The starting design is a 64-residue minibinder set against the U8 snoRNA-decapping enzyme of Macrostomum lignano.

Target: MLKELSYSESFAPEYSSLTRAAHLMLHSRLPERQVFGTPSQHAVLMGLRFDGCLGFIGGLIDADDASVEAGLAREIREEIGAELAPTKEHFLCAHVNLDSGIVLYFYTMSVPQELFCSIEKAAAAWHDHGHETLGCVRVPCYRLASNPMLGIVAFMRHNFVGNARQQLAAGLVRAEAFTAEEMRQILLDAEH

Starting design: MTMFKFVEFLKRVSRRYREKHGVLSDEHYEEKERILKRHIAKWAKENGVPAENVWSIFLEFGSM

Predicted starting complex, target first:
């Protein structure tokens, strides 16, 4: 169903007519933070959608957008009023869903803790009484010390929109919240 | 009209419906769904895209 593409492959003629969407994993380092004695040194933002699924900030890219990155910046500004400018250096991965005809771009961007919290507060305020989003959440970037099947494992068991679970897994590895091997084990544990 | 602009149009239709009726009954949700699907059927035919794909995109990127 999903096929990974490089950035350049995503613009090949065979995909030129497809709908495009872009999403951002906004994150920050929190070097001293703990949650009930468990280190929680990464903040990562997601939203809880009207359908109960988890998703990232972002949306559809229009033909009038100057680039995928420009469209993503527009979506972020429209959704939470934040002036973030993702670049190609923030690009992590792209996928095409051949069944739905969509090319999906995923970006990660690290920001300082103060800016993260400011954006998080603005994102919480965009809540529209559950018609589009129910609120924003922080991803628990840890296994809970008292029960390692809680925290990130329990979080990964939720429903995610589109390929957002796969995007989160890749983003957390890129952010160095987990190694690739740790993430592989987390995903296996979440399937139980 | 592109998929992006059409989804934005559908979002406005949905928002206007909610604003008109306030707290929605089951009958209101059924009517809103019929209205949205009628627009989707027309646009999908005009653009050579399966209507069920357009509905899925609206649910992923739009609102009810």
């Amino acid at each position: 169903m999903l096929k990974e593409l490089s950035y350049s492959e995503s613009f090949a003629p065979e995909y030129s007519s497809l709908t495009r969407a872009a999403h951002l994993m906004l994150h920050s380092r929190l070097p001293e933070r703990q949650v009930f004695g468990t280190p929680s040194q990464h903040a990562v933002l997601m939203g809880l959608r009207f359908d109960g699924c988890l998703g990232f900030i972002g949306g559809l890219i229009d033909a009038d957008d100057a680039s995928v990155e420009a469209g993503l910046a527009r979506e972020i500004r429209e959704e939470i009023g934040a002036e973030l400018a993702p670049t190609k250096e923030h690009f992590l991965c792209a996928h095409v869903n051949l069944d739905s005809g969509i090319v999906l771009y995923f970006y990660t961007m690290s920001v300082p803790q103060e800016l993260f919290c400011s954006i998080e507060k603005a994102a919480a305020a965009w809540h529209d009484h559950g018609h589009e989003t129910l609120g924003c959440v922080r991803v628990p970037c840890y296994r809970l010390a008292s029960n390692p099947m809680l925290g990130i494992v329990a979080f990964m068991r939720h429903n995610f929109v589109g390929n957002a679970r796969q995007q989160l897994a890749a983003g957390l590895v890129r952010a160095e919240a987990f190694t690739a091997e740790e993430m592989r084990q987390i995903l296996l544990d979440a399937e139980h | 009209m592109t998929m992006f602009k059409f989804v934005e149009f559908l979002k406005r239709v949905s928002r206007r419906y909610r604003e008109k009726h306030g707290v929605l009954s089951d009958e209101h949700y059924e009517e809103k769904e019929r209205i949205l699907k009628r627009h989707i059927a027309k646009w999908a035919k005009e653009n050579g895209v399966p209507a069920e794909n357009v509905w899925s995109i609206f649910l992923e990127f739009g609102s009810m």

The binder's first helix lies along the target's Leu60 and an acidic loop bearing Asp62 and Asp64. Its third helix sets Phe61 among the target's Ala21, His23, Gly59, Leu60 and Ile102, while the neighbouring backbone hydrogen-bonds to target Arg49. Every structure and every effect on binding here is a computational prediction, not a measurement. Each variant is built on and compared with the reference, the best design up to that point.

## Variant 1: position 61

The substitution p.Phe61Leu is predicted to underperform the reference. The phenylalanine ring touches the target's strands and loops, from His23 to Ile102. With leucine the binder cannot be placed reliably, so the new contacts are unknown; hydrophobicity alone may not replace a broad, flat ring.

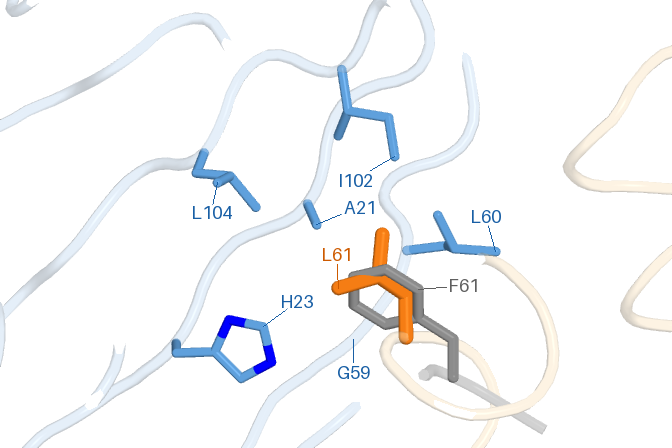
p.Phe61Leu near target His23, Leu60 and Ile102, with the old side chain gray, the new one orange and target residues blue. These views use one predicted model apiece and draw its polar contacts as dashes; the text counts only contacts that most of the models share.

## Variant 2: position 4

The computed verdict on p.Phe4Arg is an improved binder. In the first helix, arginine keeps phenylalanine's contacts with target Leu60, Asp62 and Arg74, reaches Ile61 and forms a salt bridge with Asp62. Binder Lys11 also pairs with target Glu132. A long side chain with a positive tip probably suits this partly greasy, partly acidic surface, despite the like charge of Arg74. This variant becomes the reference.

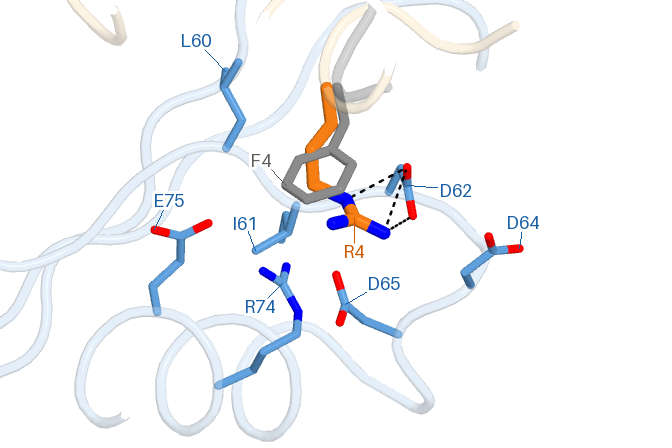
p.Phe4Arg with target Leu60, Ile61, Asp62 and Arg74.

## Variant 3: position 61

In silico, the affinity of p.Phe61Asn declines relative to the reference. Of the ring's target partners, only Leu60 remains. A small polar amide seems a poor filler for this largely nonpolar pocket.

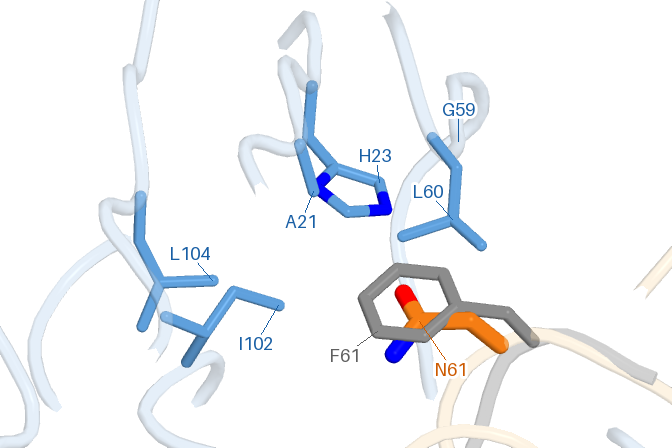
p.Phe61Asn with target Ala21, His23, Leu60 and Ile102.

## Variant 4: position 61

With p.Phe61Ser, the binder is predicted to hold the target less well. Serine likewise touches only target Leu60, and the binder shifts, losing a hydrogen bond from its Arg18 to target His131. Together, these substitutions suggest that the ring helps seat the whole binder.

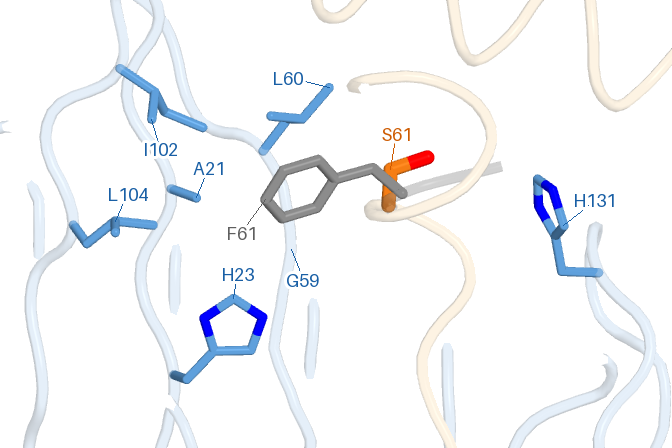
p.Phe61Ser with target His23, Leu60, Ile102 and His131.

## Variant 5: position 2

Think of p.Thr2Val as a predicted downgrade to binding. Just ahead of the first helix, threonine hydrogen-bonds to target Asp62. Valine has much the same shape and keeps the contact, but not the bond. The hydroxyl probably matters, since a new salt bridge from binder Lys5 to Asp62 does not make up for it.

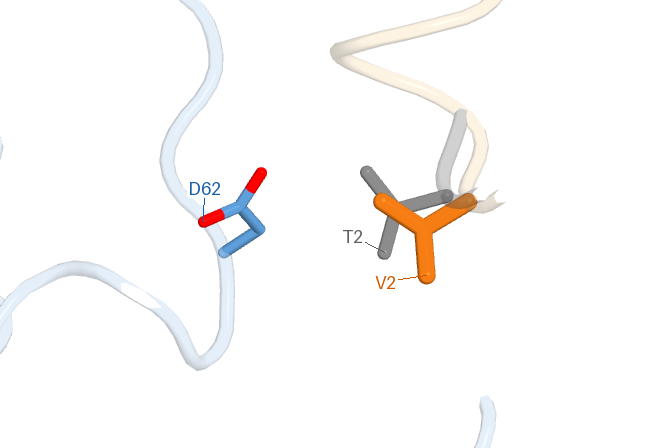
p.Thr2Val beside target Asp62.

## Variant 6: position 60

Predicted binding after p.Glu60Asn is better than that of the reference. Both residues, near the end of the third helix, touch target Val161 and bond to Arg49 through the backbone. The differences lie nearby: binder Phe61 trades target Ala21 and Gly59 for Leu104, and binder Met64 reaches target Gly47. Asparagine may therefore act by resettling the end of the chain. The mutation is carried forward.

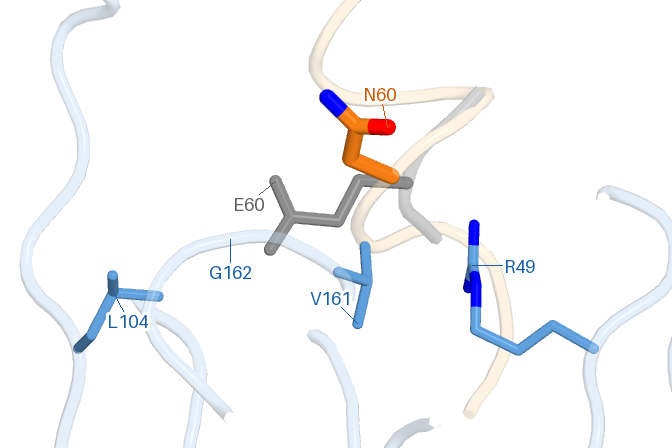
p.Glu60Asn with target Arg49, Leu104 and Val161.

## Variant 7: position 18

The substitution p.Arg18Asn is predicted to roughly match the reference. In the reference, this first-helix arginine touches target His131 and forms a salt bridge with Asp128; asparagine makes no lasting contact. Those interactions apparently add little, and arginine stays.

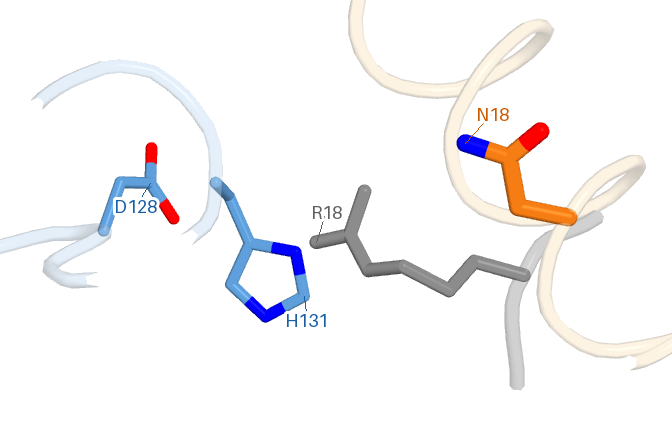
p.Arg18Asn near target Asp128 and His131.

## Variant 8: position 60

For p.Asn60Ile, the computed verdict is an impaired binder. Isoleucine retains both target Arg49 and Val161, but binder Phe61 slips from Leu104 back to Ala21 and Gly59. Binder Met64 loses target Gly47 and a backbone bond to Arg49. The cost seems to lie in these neighbours.

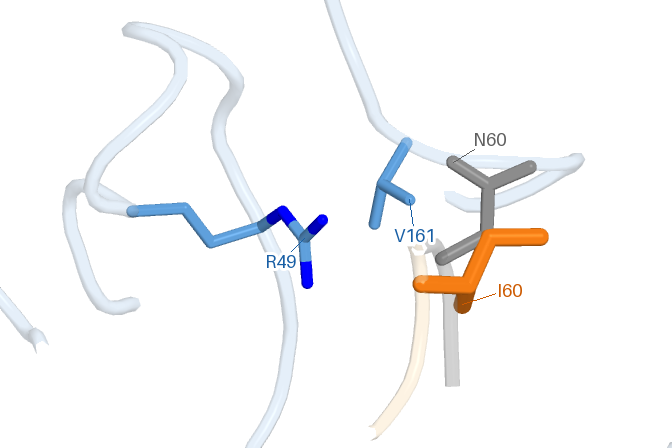
p.Asn60Ile with target Arg49 and Val161.

## Variant 9: position 53

Modelled affinity falls with p.Asn53Asp. This third-helix asparagine hydrogen-bonds to the backbone of target Asp99 and rests against Ser100, whereas aspartate only grazes them. The likely reason is that it lacks the amide's hydrogen-bond donor and brings negative charge to an acidic residue.

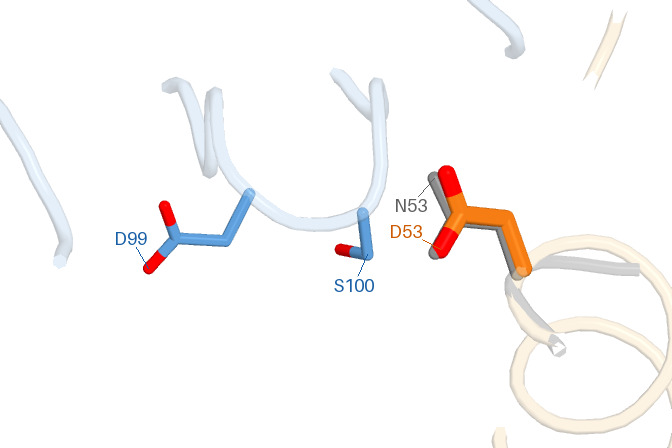
p.Asn53Asp with target Asp99 and Ser100.

## Variant 10: position 57

Carrying p.Ile57Ala, the binder is expected to grip the target far worse. One helical turn before binder Phe61, isoleucine lies against target Thr19 and Leu60. Alanine keeps hold of neither and probably leaves a gap, which new hydrogen bonds to the target backbone at Ser100 and Glu132 do not offset.

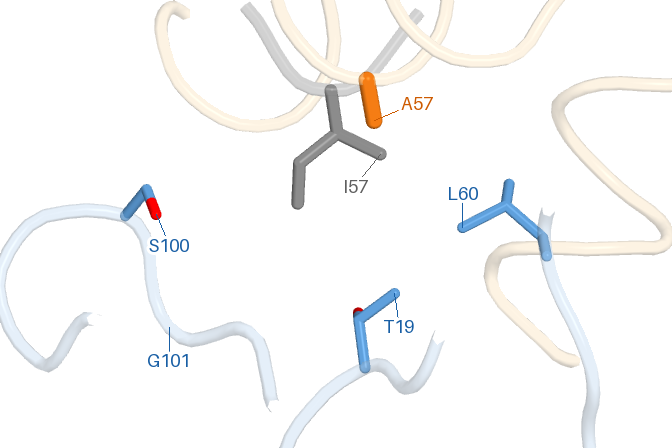
p.Ile57Ala with target Thr19, Leu60 and Ser100.

## Variant 11: position 60

The mutation p.Asn60Ser amounts to a large downgrade in predicted binding. Serine keeps the backbone bond to target Arg49, but binder Phe61 and Met64 rearrange as they do with isoleucine. It also loses target Val161, which may explain the steeper fall.

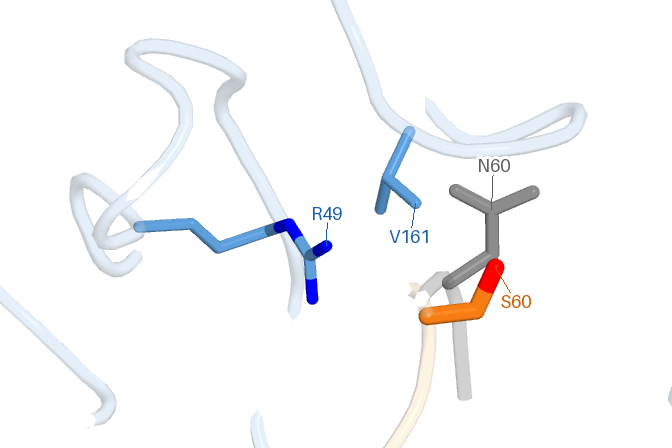
p.Asn60Ser with target Arg49 and Val161.

## Variant 12: position 18

After p.Arg18Glu, computed binding is on par with the reference. The salt bridge to target Asp128 disappears, and glutamate merely brushes His131. Tolerance of even a charge reversal suggests a peripheral position. The reference is unchanged.

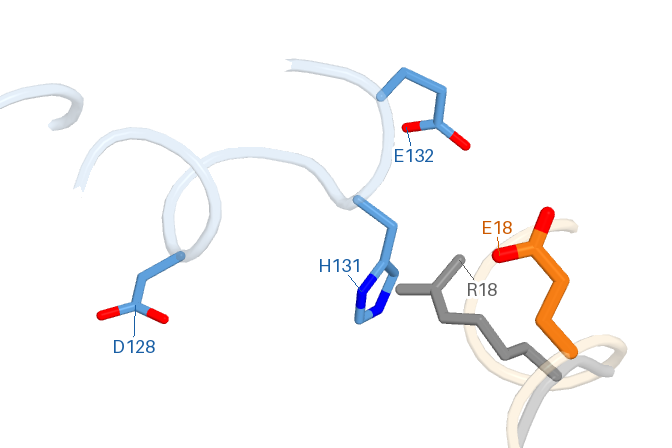
p.Arg18Glu near target Asp128, His131 and Glu132.

## Variant 13: position 63

The substitution p.Ser63Tyr is predicted to outperform the reference. In the binder's tail, serine touches only target Glu132; tyrosine adds Phe50 and a backbone hydrogen bond to Arg49. The backbone of binder Met64 switches from target Arg49 to His23, and the salt bridge from binder Lys11 to Glu132 is lost. The larger side chain plausibly helps by covering Phe50. This is the new reference.

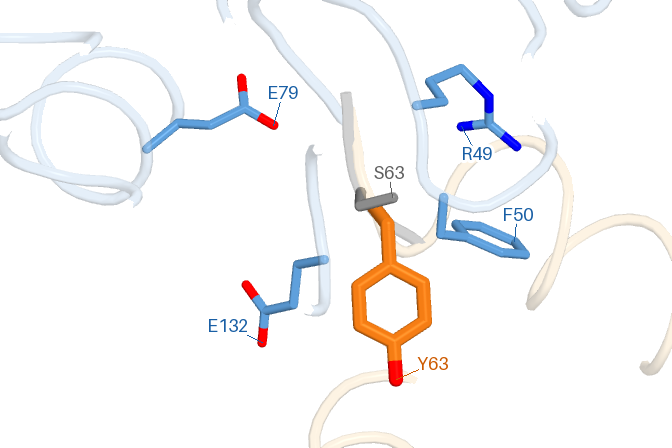
p.Ser63Tyr with target Arg49, Phe50 and Glu132.

## Variant 14: position 64

The prediction for p.Met64Glu is a severely impaired binder. The terminal methionine nestles among target Gly47, Phe56, Ile57 and Thr133, its backbone bonded to His23. Glutamate gives up all of these and sits near the like charge of target Glu132, while binder Tyr63 loses its bond to Arg49. Methionine appears to anchor the tail in a pocket unsuited to a carboxylate.

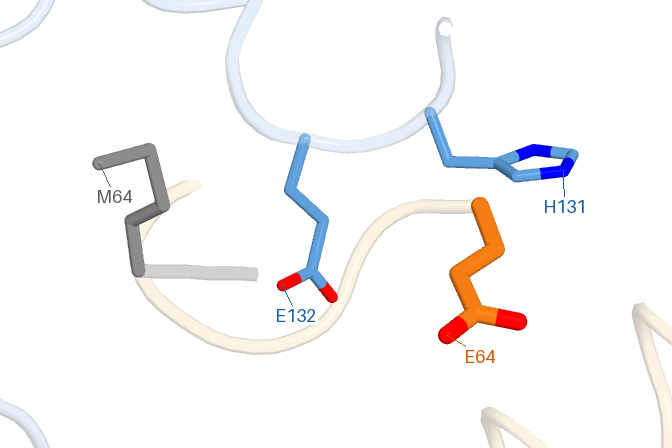
p.Met64Glu near target His131 and Glu132, with the old binder laid onto the new pose.

## Variant 15: position 3

In silico, affinity drops sharply with p.Met3Lys. Early in the first helix, methionine leans against target Thr19, and lysine hydrogen-bonds to it instead. Other polar contacts appear, although binder Asn53 loses its bond to target Asp99. The contacts do not fully explain so large a loss; partly burying a charge may contribute.

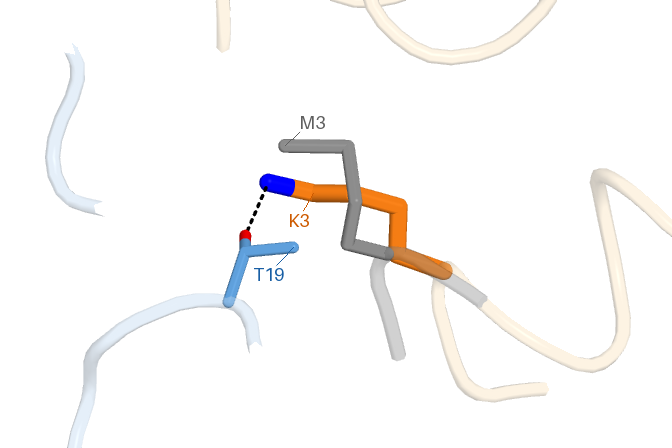
p.Met3Lys beside target Thr19.

## Variant 16: position 63

With p.Tyr63Arg, the modelled grip on the target is about the same. Arginine still covers target Phe50 and Glu132 and gains a salt bridge to the latter. The backbone bond to target Arg49 passes to binder Met64, and both Met64 and Phe61 lose target His23. Reaching Phe50 seems to matter more than being aromatic. Tyrosine is retained.

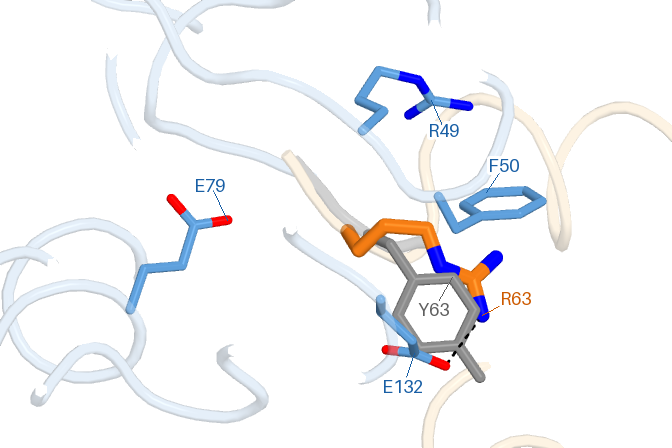
p.Tyr63Arg with target Arg49, Phe50 and Glu132.

## Variant 17: position 4

Think of p.Arg4Val as a major predicted setback for binding. Valine touches target Leu60, Ile61 and Asp62, but forms no salt bridge and misses Arg74, which both phenylalanine and arginine reach. Binder Met3 and Asn53 also lose their respective holds on target Thr19 and Asp99. Both length and charge probably count here.

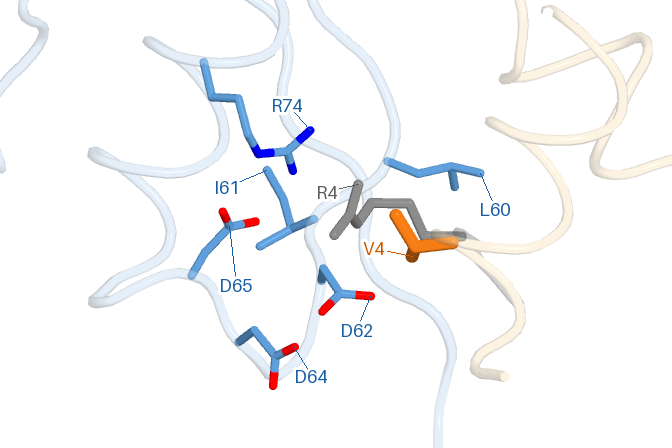
p.Arg4Val with target Leu60, Ile61, Asp62 and Arg74.

## What the target asks of a binder

The best design is p.Phe4Arg+p.Glu60Asn+p.Ser63Tyr. Its interface is modelled with confidence, and its predicted binding is far better than that of the starting design.

Final design: MTMRKFVEFLKRVSRRYREKHGVLSDEHYEEKERILKRHIAKWAKENGVPAENVWSIFLNFGYM

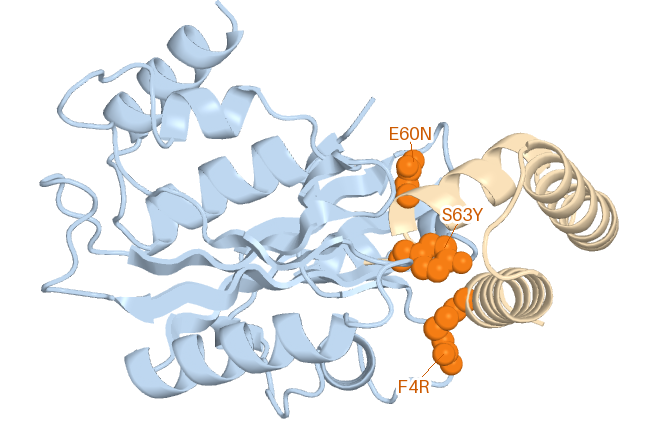
The whole final complex, with the target pale blue, the binder pale orange and the side chains that differ from the start as orange spheres.

The predictions favor a core of large nonpolar binder residues: Ile57 against target Thr19 and Leu60, Phe61 among His23, Leu60, Ile102 and Leu104, and Met64 against Gly47, Phe56, Ile57 and Thr133. Binder Met3 is also preferred to lysine beside target Thr19.

Around that core, they favor a hydroxyl at binder position 2 and a long, positive side chain at 4, both facing target Asp62. Asparagine is preferred at 53, by the target's Asp99 backbone, and at 60, where it appears to settle the tail. Position 63 suits tyrosine or arginine, either of which reaches target Phe50, while position 18 accepts positive, neutral or negative side chains.

The changes to avoid, by these predictions, are shrinking binder residues 4, 57, 60 or 61, putting an acid at 53 or 64, and exchanging close nonpolar contact for charge at 3.